Student: The target is a Bacteroidota Rrf2 family transcriptional regulator: MLSKAAEYAIRSMVYIWMMNQQGTRPGYRTIATEVGSPEHFTAKVLQTMTRYNLVKAGKGRGGGFYFENPEEELPVFEIIKAIDGEKFFSSCAFGFENCNCSNPCPMHDEFKLVRDNFSEMVFKITVQSMAAKIIDGTASLNQKLNATI

The starting binder is a 75-residue minibinder: GKKPPDYGSREFSLKEFKELWENFKLLIAGVKFLLKRGEIKKAKILLRKFFEILQSGKIISEEEFKEIIEEVINN

Here is the predicted structure of the unmutated complex.
Amino acid sequence: MLSKAAEYAIRSMVYIWMMNQQGTRPGYRTIATEVGSPEHFTAKVLQTMTRYNLVKAGKGRGGGFYFENPEEELPVFEIIKAIDGEKFFSSCAFGFENCNCSNPCPMHDEFKLVRDNFSEMVFKITVQSMAAKIIDGTASLNQKLNATI
Amino acid sequence: GKKPPDYGSREFSLKEFKELWENFKLLIAGVKFLLKRGEIKKAKILLRKFFEILQSGKIISEEEFKEIIEEVINN
Repeated sequence: MLSKAAEYAIRSMVYIWMMNQQGTRPGYRTIATEVGSPEHFTAKVLQTMTRYNLVKAGKGRGGGFYFENPEEELPVFEIIKAIDGEKFFSSCAFGFENCNCSNPCPMHDEFKLVRDNFSEMVFKITVQSMAAKIIDGTASLNQKLNATI
Repeated sequence: GKKPPDYGSREFSLKEFKELWENFKLLIAGVKFLLKRGEIKKAKILLRKFFEILQSGKIISEEEFKEIIEEVINN
């Protein structure tokens, strides 16, 4: 399951990038309102994003959030790693402690094909590519995705 | 891979990304279930089906993928 923290982080980062394109550096309260998240939760998420250097916070009066290099695409996987850690992609998902190229399990070849293709697809999904879908009107920032809500 | 054209990388919504992510988690759970039962052939079939979905570029819903998993488990 994608964590709620990771989901709101992605929404927040997409919003920041879109606002930066319009010359605006939103503060965390504005971000929280626009993504539909509690202010304290938004502040915590964005503190993590700045700690991992995925976004910058301006200093002093009116400091808001911005991308230092907005043309550099940010894979959403990097946001997920910062929030939830990277262990999911760096270990054998079957729970075999020693399953890797040096000690393959019975399913190694089939799993490698799936893992490598999944990773390749996921690395192509960026803050910028999600923003593009919102801008062209085929998606929304606050779309509900789960029937269990 | 084969170089997404500068113009041709598929753009994903957050909804589509969540479905892709969820289906991968379901795949892993389904494969673990089959392996614990000694059903290695079915586990390979499930991995191949997911690989084919990835290669198609199609995002199927969580519900659709659960049906595929159930079919593989139950034959």

What is the site like?

Tutor: It is largely helical and hydrophobic, with target Phe88, Met107, Val114 and Phe118 among charged residues such as Glu7, Glu110 and Lys133. The binder meets it with a loop and two helices. All structures and binding changes here are computed, not measured. Each mutant is compared with the reference, the best design so far.

Student: Would phenylalanine in place of Leu47, with glutamate in place of Gln55, improve the binder?

Tutor: Probably not; it looks worse. In the second helix, Phe47 keeps leucine's partners, but Glu55 loses the hydrogen bond to target Asn117. Either substitution could be responsible.

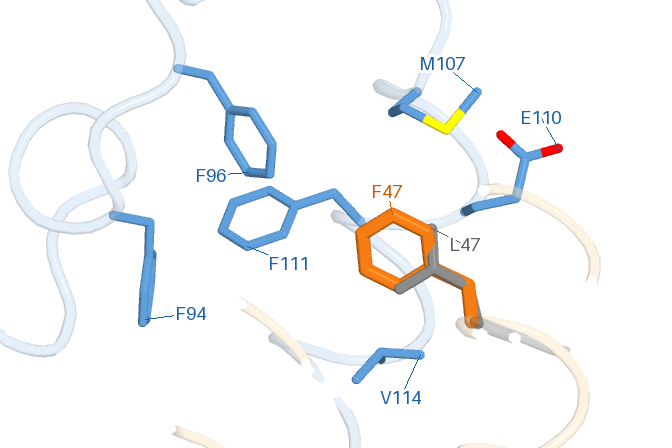
Phenylalanine (orange, new) in place of binder Leu47 (gray, old), near target Met107, Phe111 and Val114 (blue). Here and below, any dashes link polar atoms that lie close in one sampled model; some don't hold up in repeat predictions, and the text doesn't count them.

Student: Does binding get worse or better with methionine in place of Phe17 and tryptophan in place of Phe51?

Tutor: Worse, most likely. Met17, in the first helix, loses target Leu2 and Met130, and Trp51 loses target Val114. Phenylalanine may fit these hydrophobic surfaces more closely.

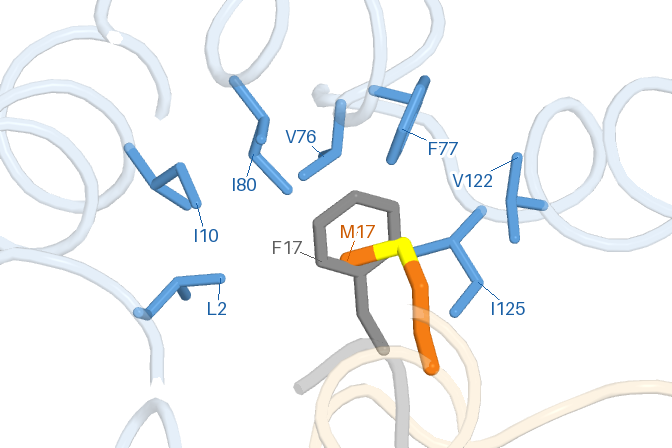
Methionine in place of binder Phe17, near target Val76, Ile80 and Ile125.

Student: With tryptophan in place of Lys44 and tyrosine in place of Arg48, does the binder hold on differently?

Tutor: Yes, it is predicted to lose hold. Both second-helix rings touch target Glu110, but neither can replace Lys44's salt bridge to it.

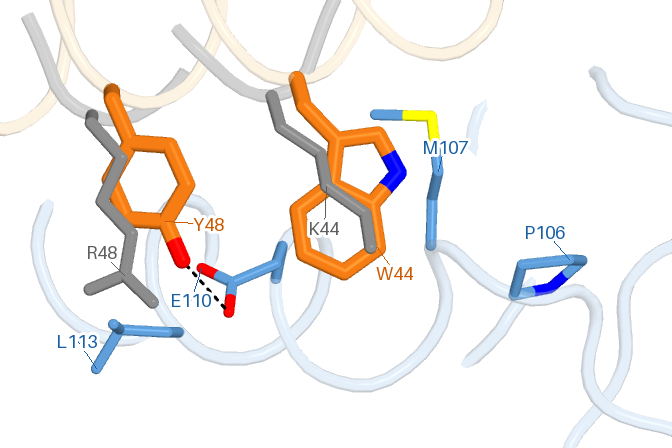
Tryptophan and tyrosine in place of binder Lys44 and Arg48, near target Met107 and Glu110.

Student: Before I order valine in place of Trp21 with tryptophan in place of Leu27, does that hurt binding?

Tutor: Yes, predicted binding suffers badly. Trp21 spans target Leu2, Ile80, Phe89 and Phe118, whereas valine reaches only target Phe88. Trp27's added contact with target Val114 apparently cannot compensate.

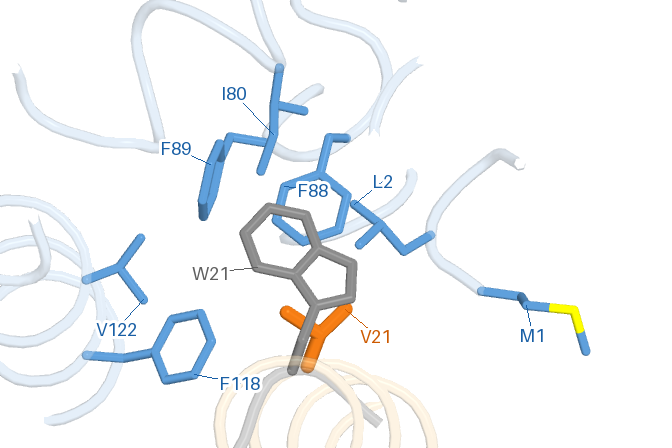
Valine in place of binder Trp21, near target Ile80, Phe88 and Phe118.

Student: Tell me if leucine in place of Glu11, with methionine in place of Phe12, compromises binding.

Tutor: No, modelled binding is intact. In the loop, Leu11 removes a like charge near target Asp136, while Met12 keeps target Ile125 but loses Met121. The reference stays.

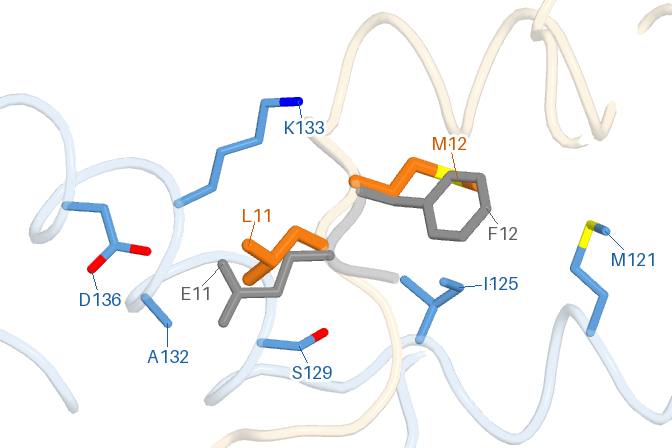
Leucine and methionine in place of binder Glu11 and Phe12, near target Ile125 and Lys133.

Student: Does phenylalanine in place of Leu20, with isoleucine in place of Leu47, improve affinity?

Tutor: No, computed affinity drops. Phe20 keeps leucine's partners, target Phe118 and Met121, while Ile47 loses target Val114, perhaps through its different branching. Binder Glu16's salt bridge to target Lys133 also disappears.

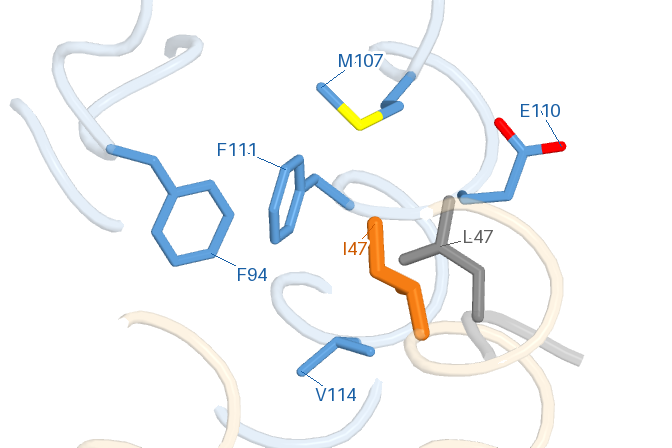
Isoleucine in place of binder Leu47, near target Phe111 and Val114.

Student: Would phenylalanine in place of Leu14, with serine in place of Leu35, make the binder better?

Tutor: Probably, yes, and this mutant becomes the reference. Early in the first helix, Phe14 keeps target Ile10, Arg11 and Met130 and adds Leu2 and Glu7, suggesting fuller packing. Ser35 nearly lets go of target Met107, which binder Val31 picks up, and binder Arg48 gains a salt bridge to target Glu110. The credit cannot be divided.

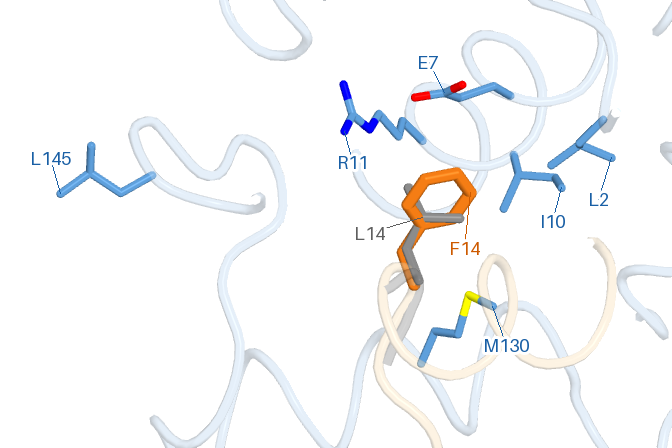
Phenylalanine in place of binder Leu14, near target Leu2, Ile10 and Met130.

Student: Is binding worse or better with arginine in place of Lys2 and leucine in place of Phe50?

Tutor: Worse, most likely. Binder position 2 has no lasting target contact either way. Leu50 keeps target Val114 but loses Phe118, so the smaller side chain is the likelier cause.

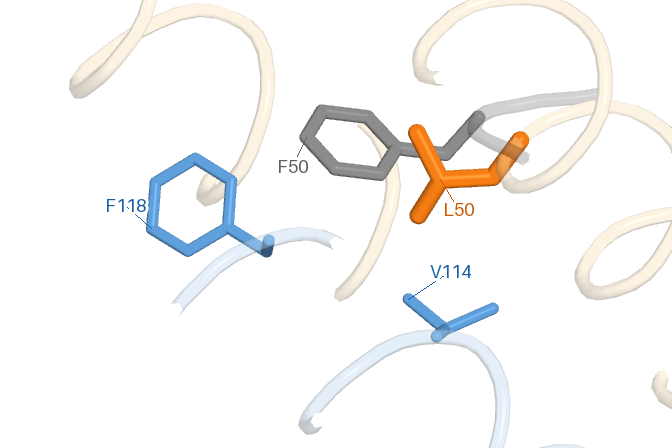
Leucine in place of binder Phe50, near target Val114 and Phe118.

Student: If we put leucine in place of Glu11 and alanine in place of Leu20, does the hold change?

Tutor: Not really; the prediction is about the same. Leu11 again avoids the like charge, while Ala20 only grazes target Phe118 and Met121. Either position 20 needs little bulk or the effects cancel.

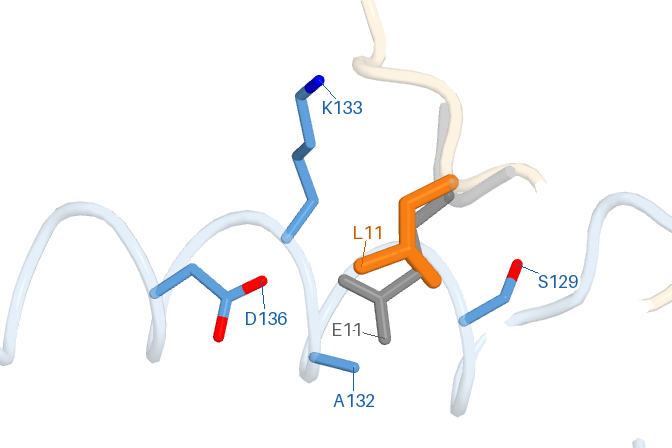
Leucine in place of binder Glu11, near target Lys133 and Asp136.

Student: Before I order phenylalanine in place of Tyr7 with tyrosine in place of Phe12, would binding suffer?

Tutor: No, it looks essentially neutral. Phe7 newly touches target Met121, and Tyr12 retains target Met121 and Ile125. This loop seems tolerant of such swaps, but neither is kept.

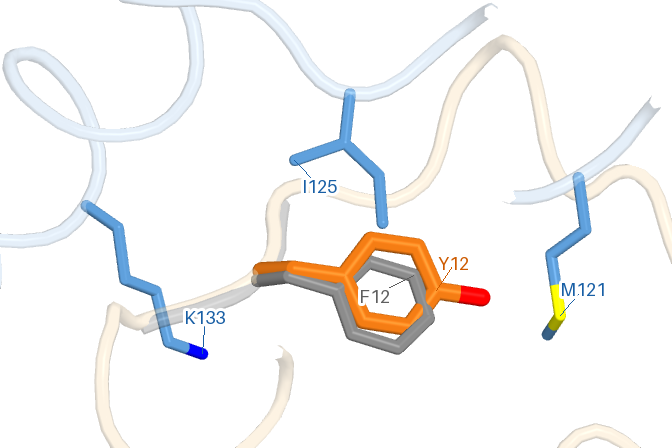
Tyrosine in place of binder Phe12, near target Met121 and Ile125.

Student: Tell me if tyrosine in place of Phe14, with arginine in place of Leu20, compromises binding.

Tutor: Yes, severely, in the prediction. Tyr14 loses target Leu2, and Arg20 loses target Phe118. A hydroxyl or a charge may be costly to bury against these nonpolar residues.

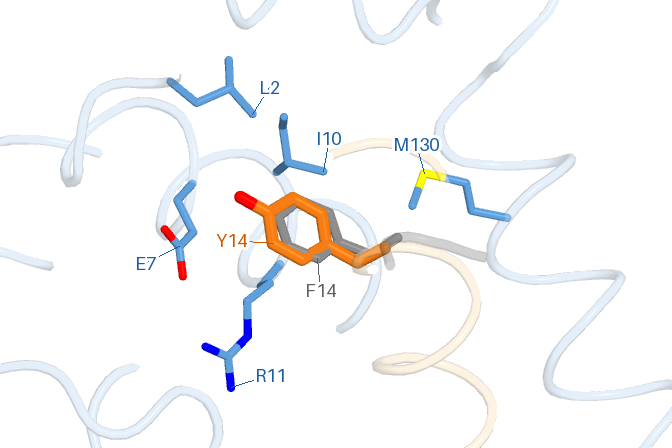
Tyrosine in place of binder Phe14, near target Leu2, Ile10 and Met130.

Student: Does leucine in place of Phe17, with tyrosine in place of Leu54, raise affinity?

Tutor: No, expected affinity falls. Leu17 loses target Val76, Ile80 and Ile125, keeping only Met130, which again suggests the ring matters. In the second helix, Tyr54 loses target Asn117 and Phe118.

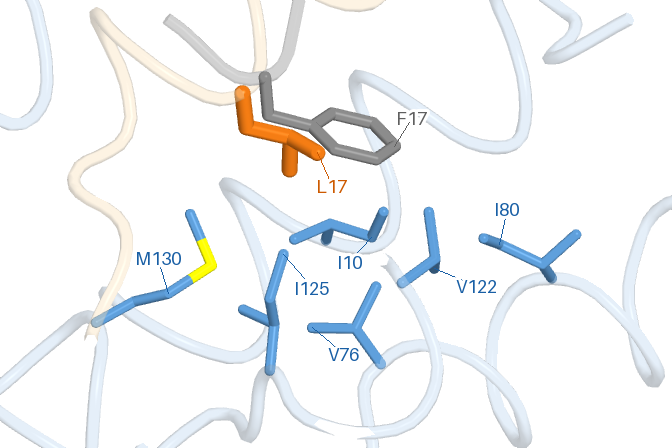
Leucine in place of binder Phe17, near target Val76, Ile80 and Met130.

Student: Would lysine in place of both Glu11 and Leu54 help?

Tutor: Probably not; it looks worse. Lys11 ends the like-charge pairing with target Asp136 but lies against positive target Lys133. Lys54, like tyrosine, keeps only target Met121.

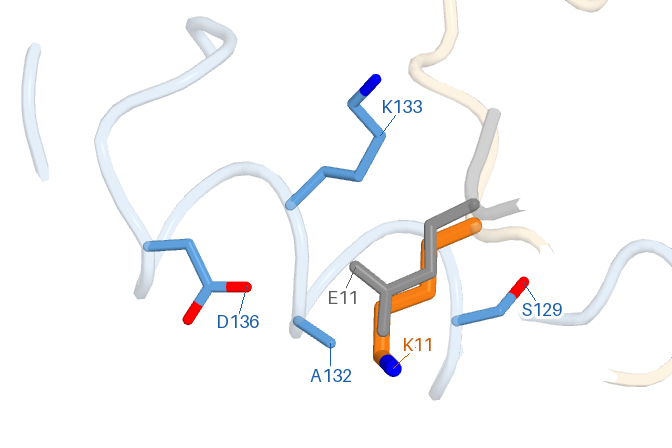
Lysine in place of binder Glu11, near target Lys133 and Asp136.

Student: Which way does binding go with lysine in place of Tyr7 and arginine in place of Ser13?

Tutor: Down, most likely. Binder position 7 stays clear of the target, while Arg13 and binder Glu11 both lose contact with target Lys133. That lysine may repel the added positive charge.

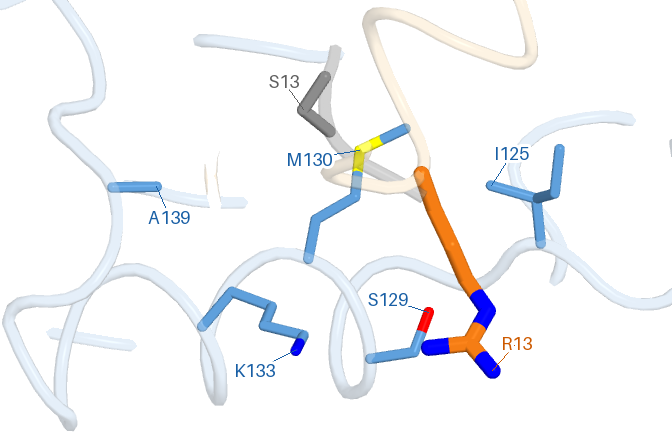
Arginine in place of binder Ser13, near target Met130 and Lys133.

Student: With valine in place of Glu22 and lysine in place of Arg48, does the binder grip differently?

Tutor: Not really; it is modelled much as before, so the reference stands. Val22 still touches target Met1 but loses a hydrogen bond to target Leu2's backbone, and Lys48 loses the salt bridge to target Glu110. Both bonds seem dispensable.

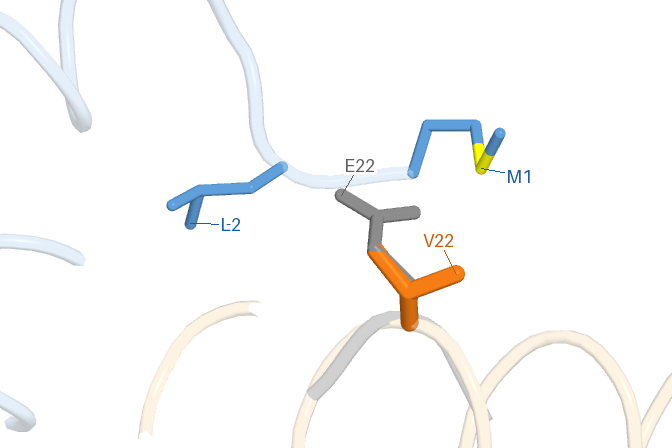
Valine in place of binder Glu22, near target Met1 and Leu2.

Student: Before I order asparagine in place of Glu22 with glutamine in place of Leu54, does that hurt binding?

Tutor: No, it is predicted to help, and this becomes the reference. Asn22 preserves glutamate's contacts. Gln54 trades packing against target Asn117, Phe118 and Met121 for contact with Val114, including a backbone hydrogen bond that tyrosine and lysine do not make. That may explain the gain, though neither substitution is tested alone.

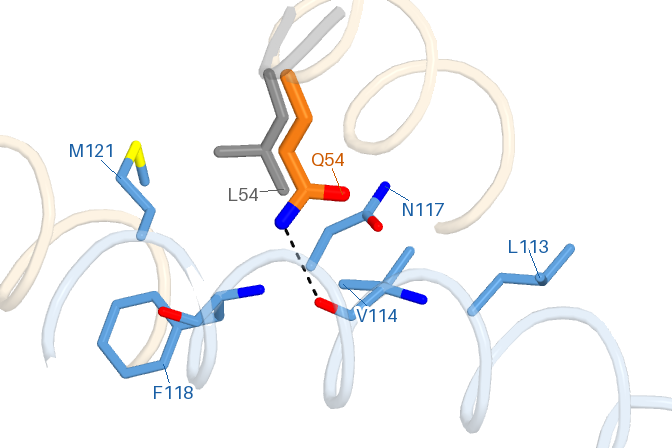
Glutamine in place of binder Leu54, near target Val114, Asn117 and Phe118.

Student: Tell me if asparagine in place of Phe24, with methionine in place of Leu47, compromises binding.

Tutor: Yes, predicted binding is far weaker. Met47 keeps leucine's partners, but Asn24, in the middle of the first helix, loses target Phe94, Val114 and Arg115. Exchanging a large ring for a small polar group is the likelier cause.

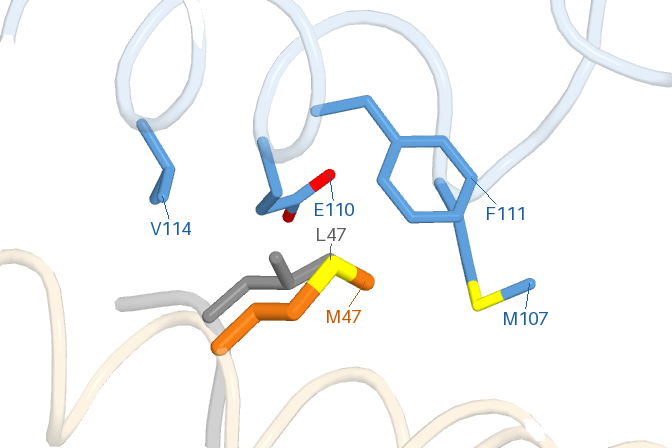
Methionine in place of binder Leu47, near target Met107, Glu110 and Phe111.

Student: Does arginine in place of Lys18, with isoleucine in place of Trp21, improve affinity?

Tutor: No, computed affinity drops. Arg18 keeps the salt bridge to target Glu7 but loses Leu2. Ile21 gains target Val122 but loses Phe77, Ile80 and Phe89; like valine, it seems too small for this pocket.

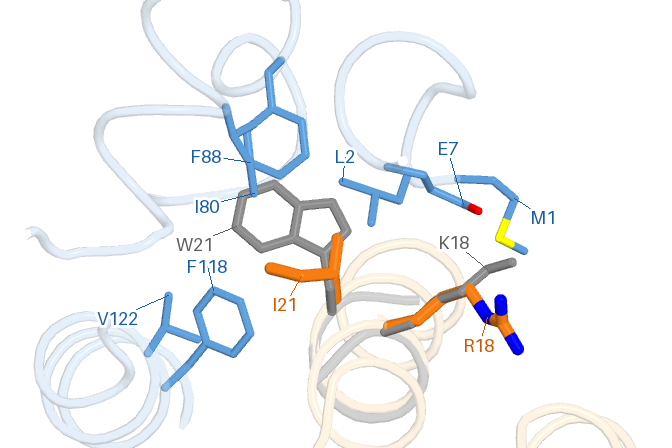
Isoleucine and arginine in place of binder Trp21 and Lys18, near target Glu7, Ile80 and Phe118.

Student: Which design is best overall?

Tutor: The one carrying Phe14, Asn22, Ser35 and Gln54, predicted to bind far better than the start, with a confidently modelled interface: GKKPPDYGSREFSFKEFKELWNNFKLLIAGVKFLSKRGEIKKAKILLRKFFEIQQSGKIISEEEFKEIIEEVINN

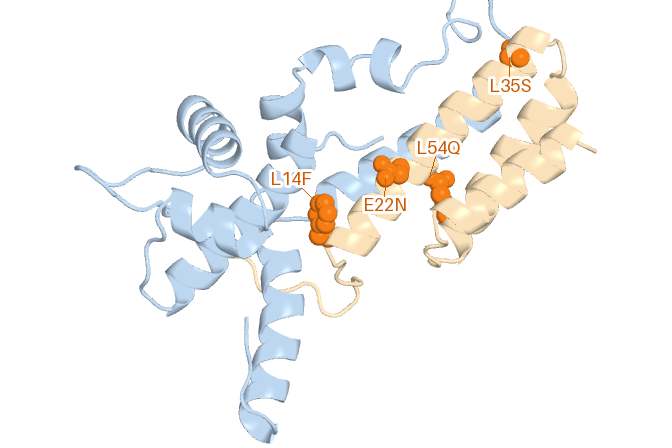
The final complex, with the target pale blue, the binder pale orange and the changed side chains as orange spheres.

Student: What does this target want from a binder?

Tutor: The predictions favor an aromatic face on the first helix, with Phe14, Phe17, Trp21 and Phe24 covering the target's hydrophobic surface. On the second helix they favor Leu47 and Phe50 for packing, Lys44 beside target Glu110, and Gln54 reaching the backbone of target Val114. Binder positions 12, 22 and 48 look more forgiving. The predictions disfavor shrinking the core rings, a hydroxyl at 14, a charge at 20, and positive loop residues near target Lys133. Because the substitutions come in pairs, each single-position preference remains an inference.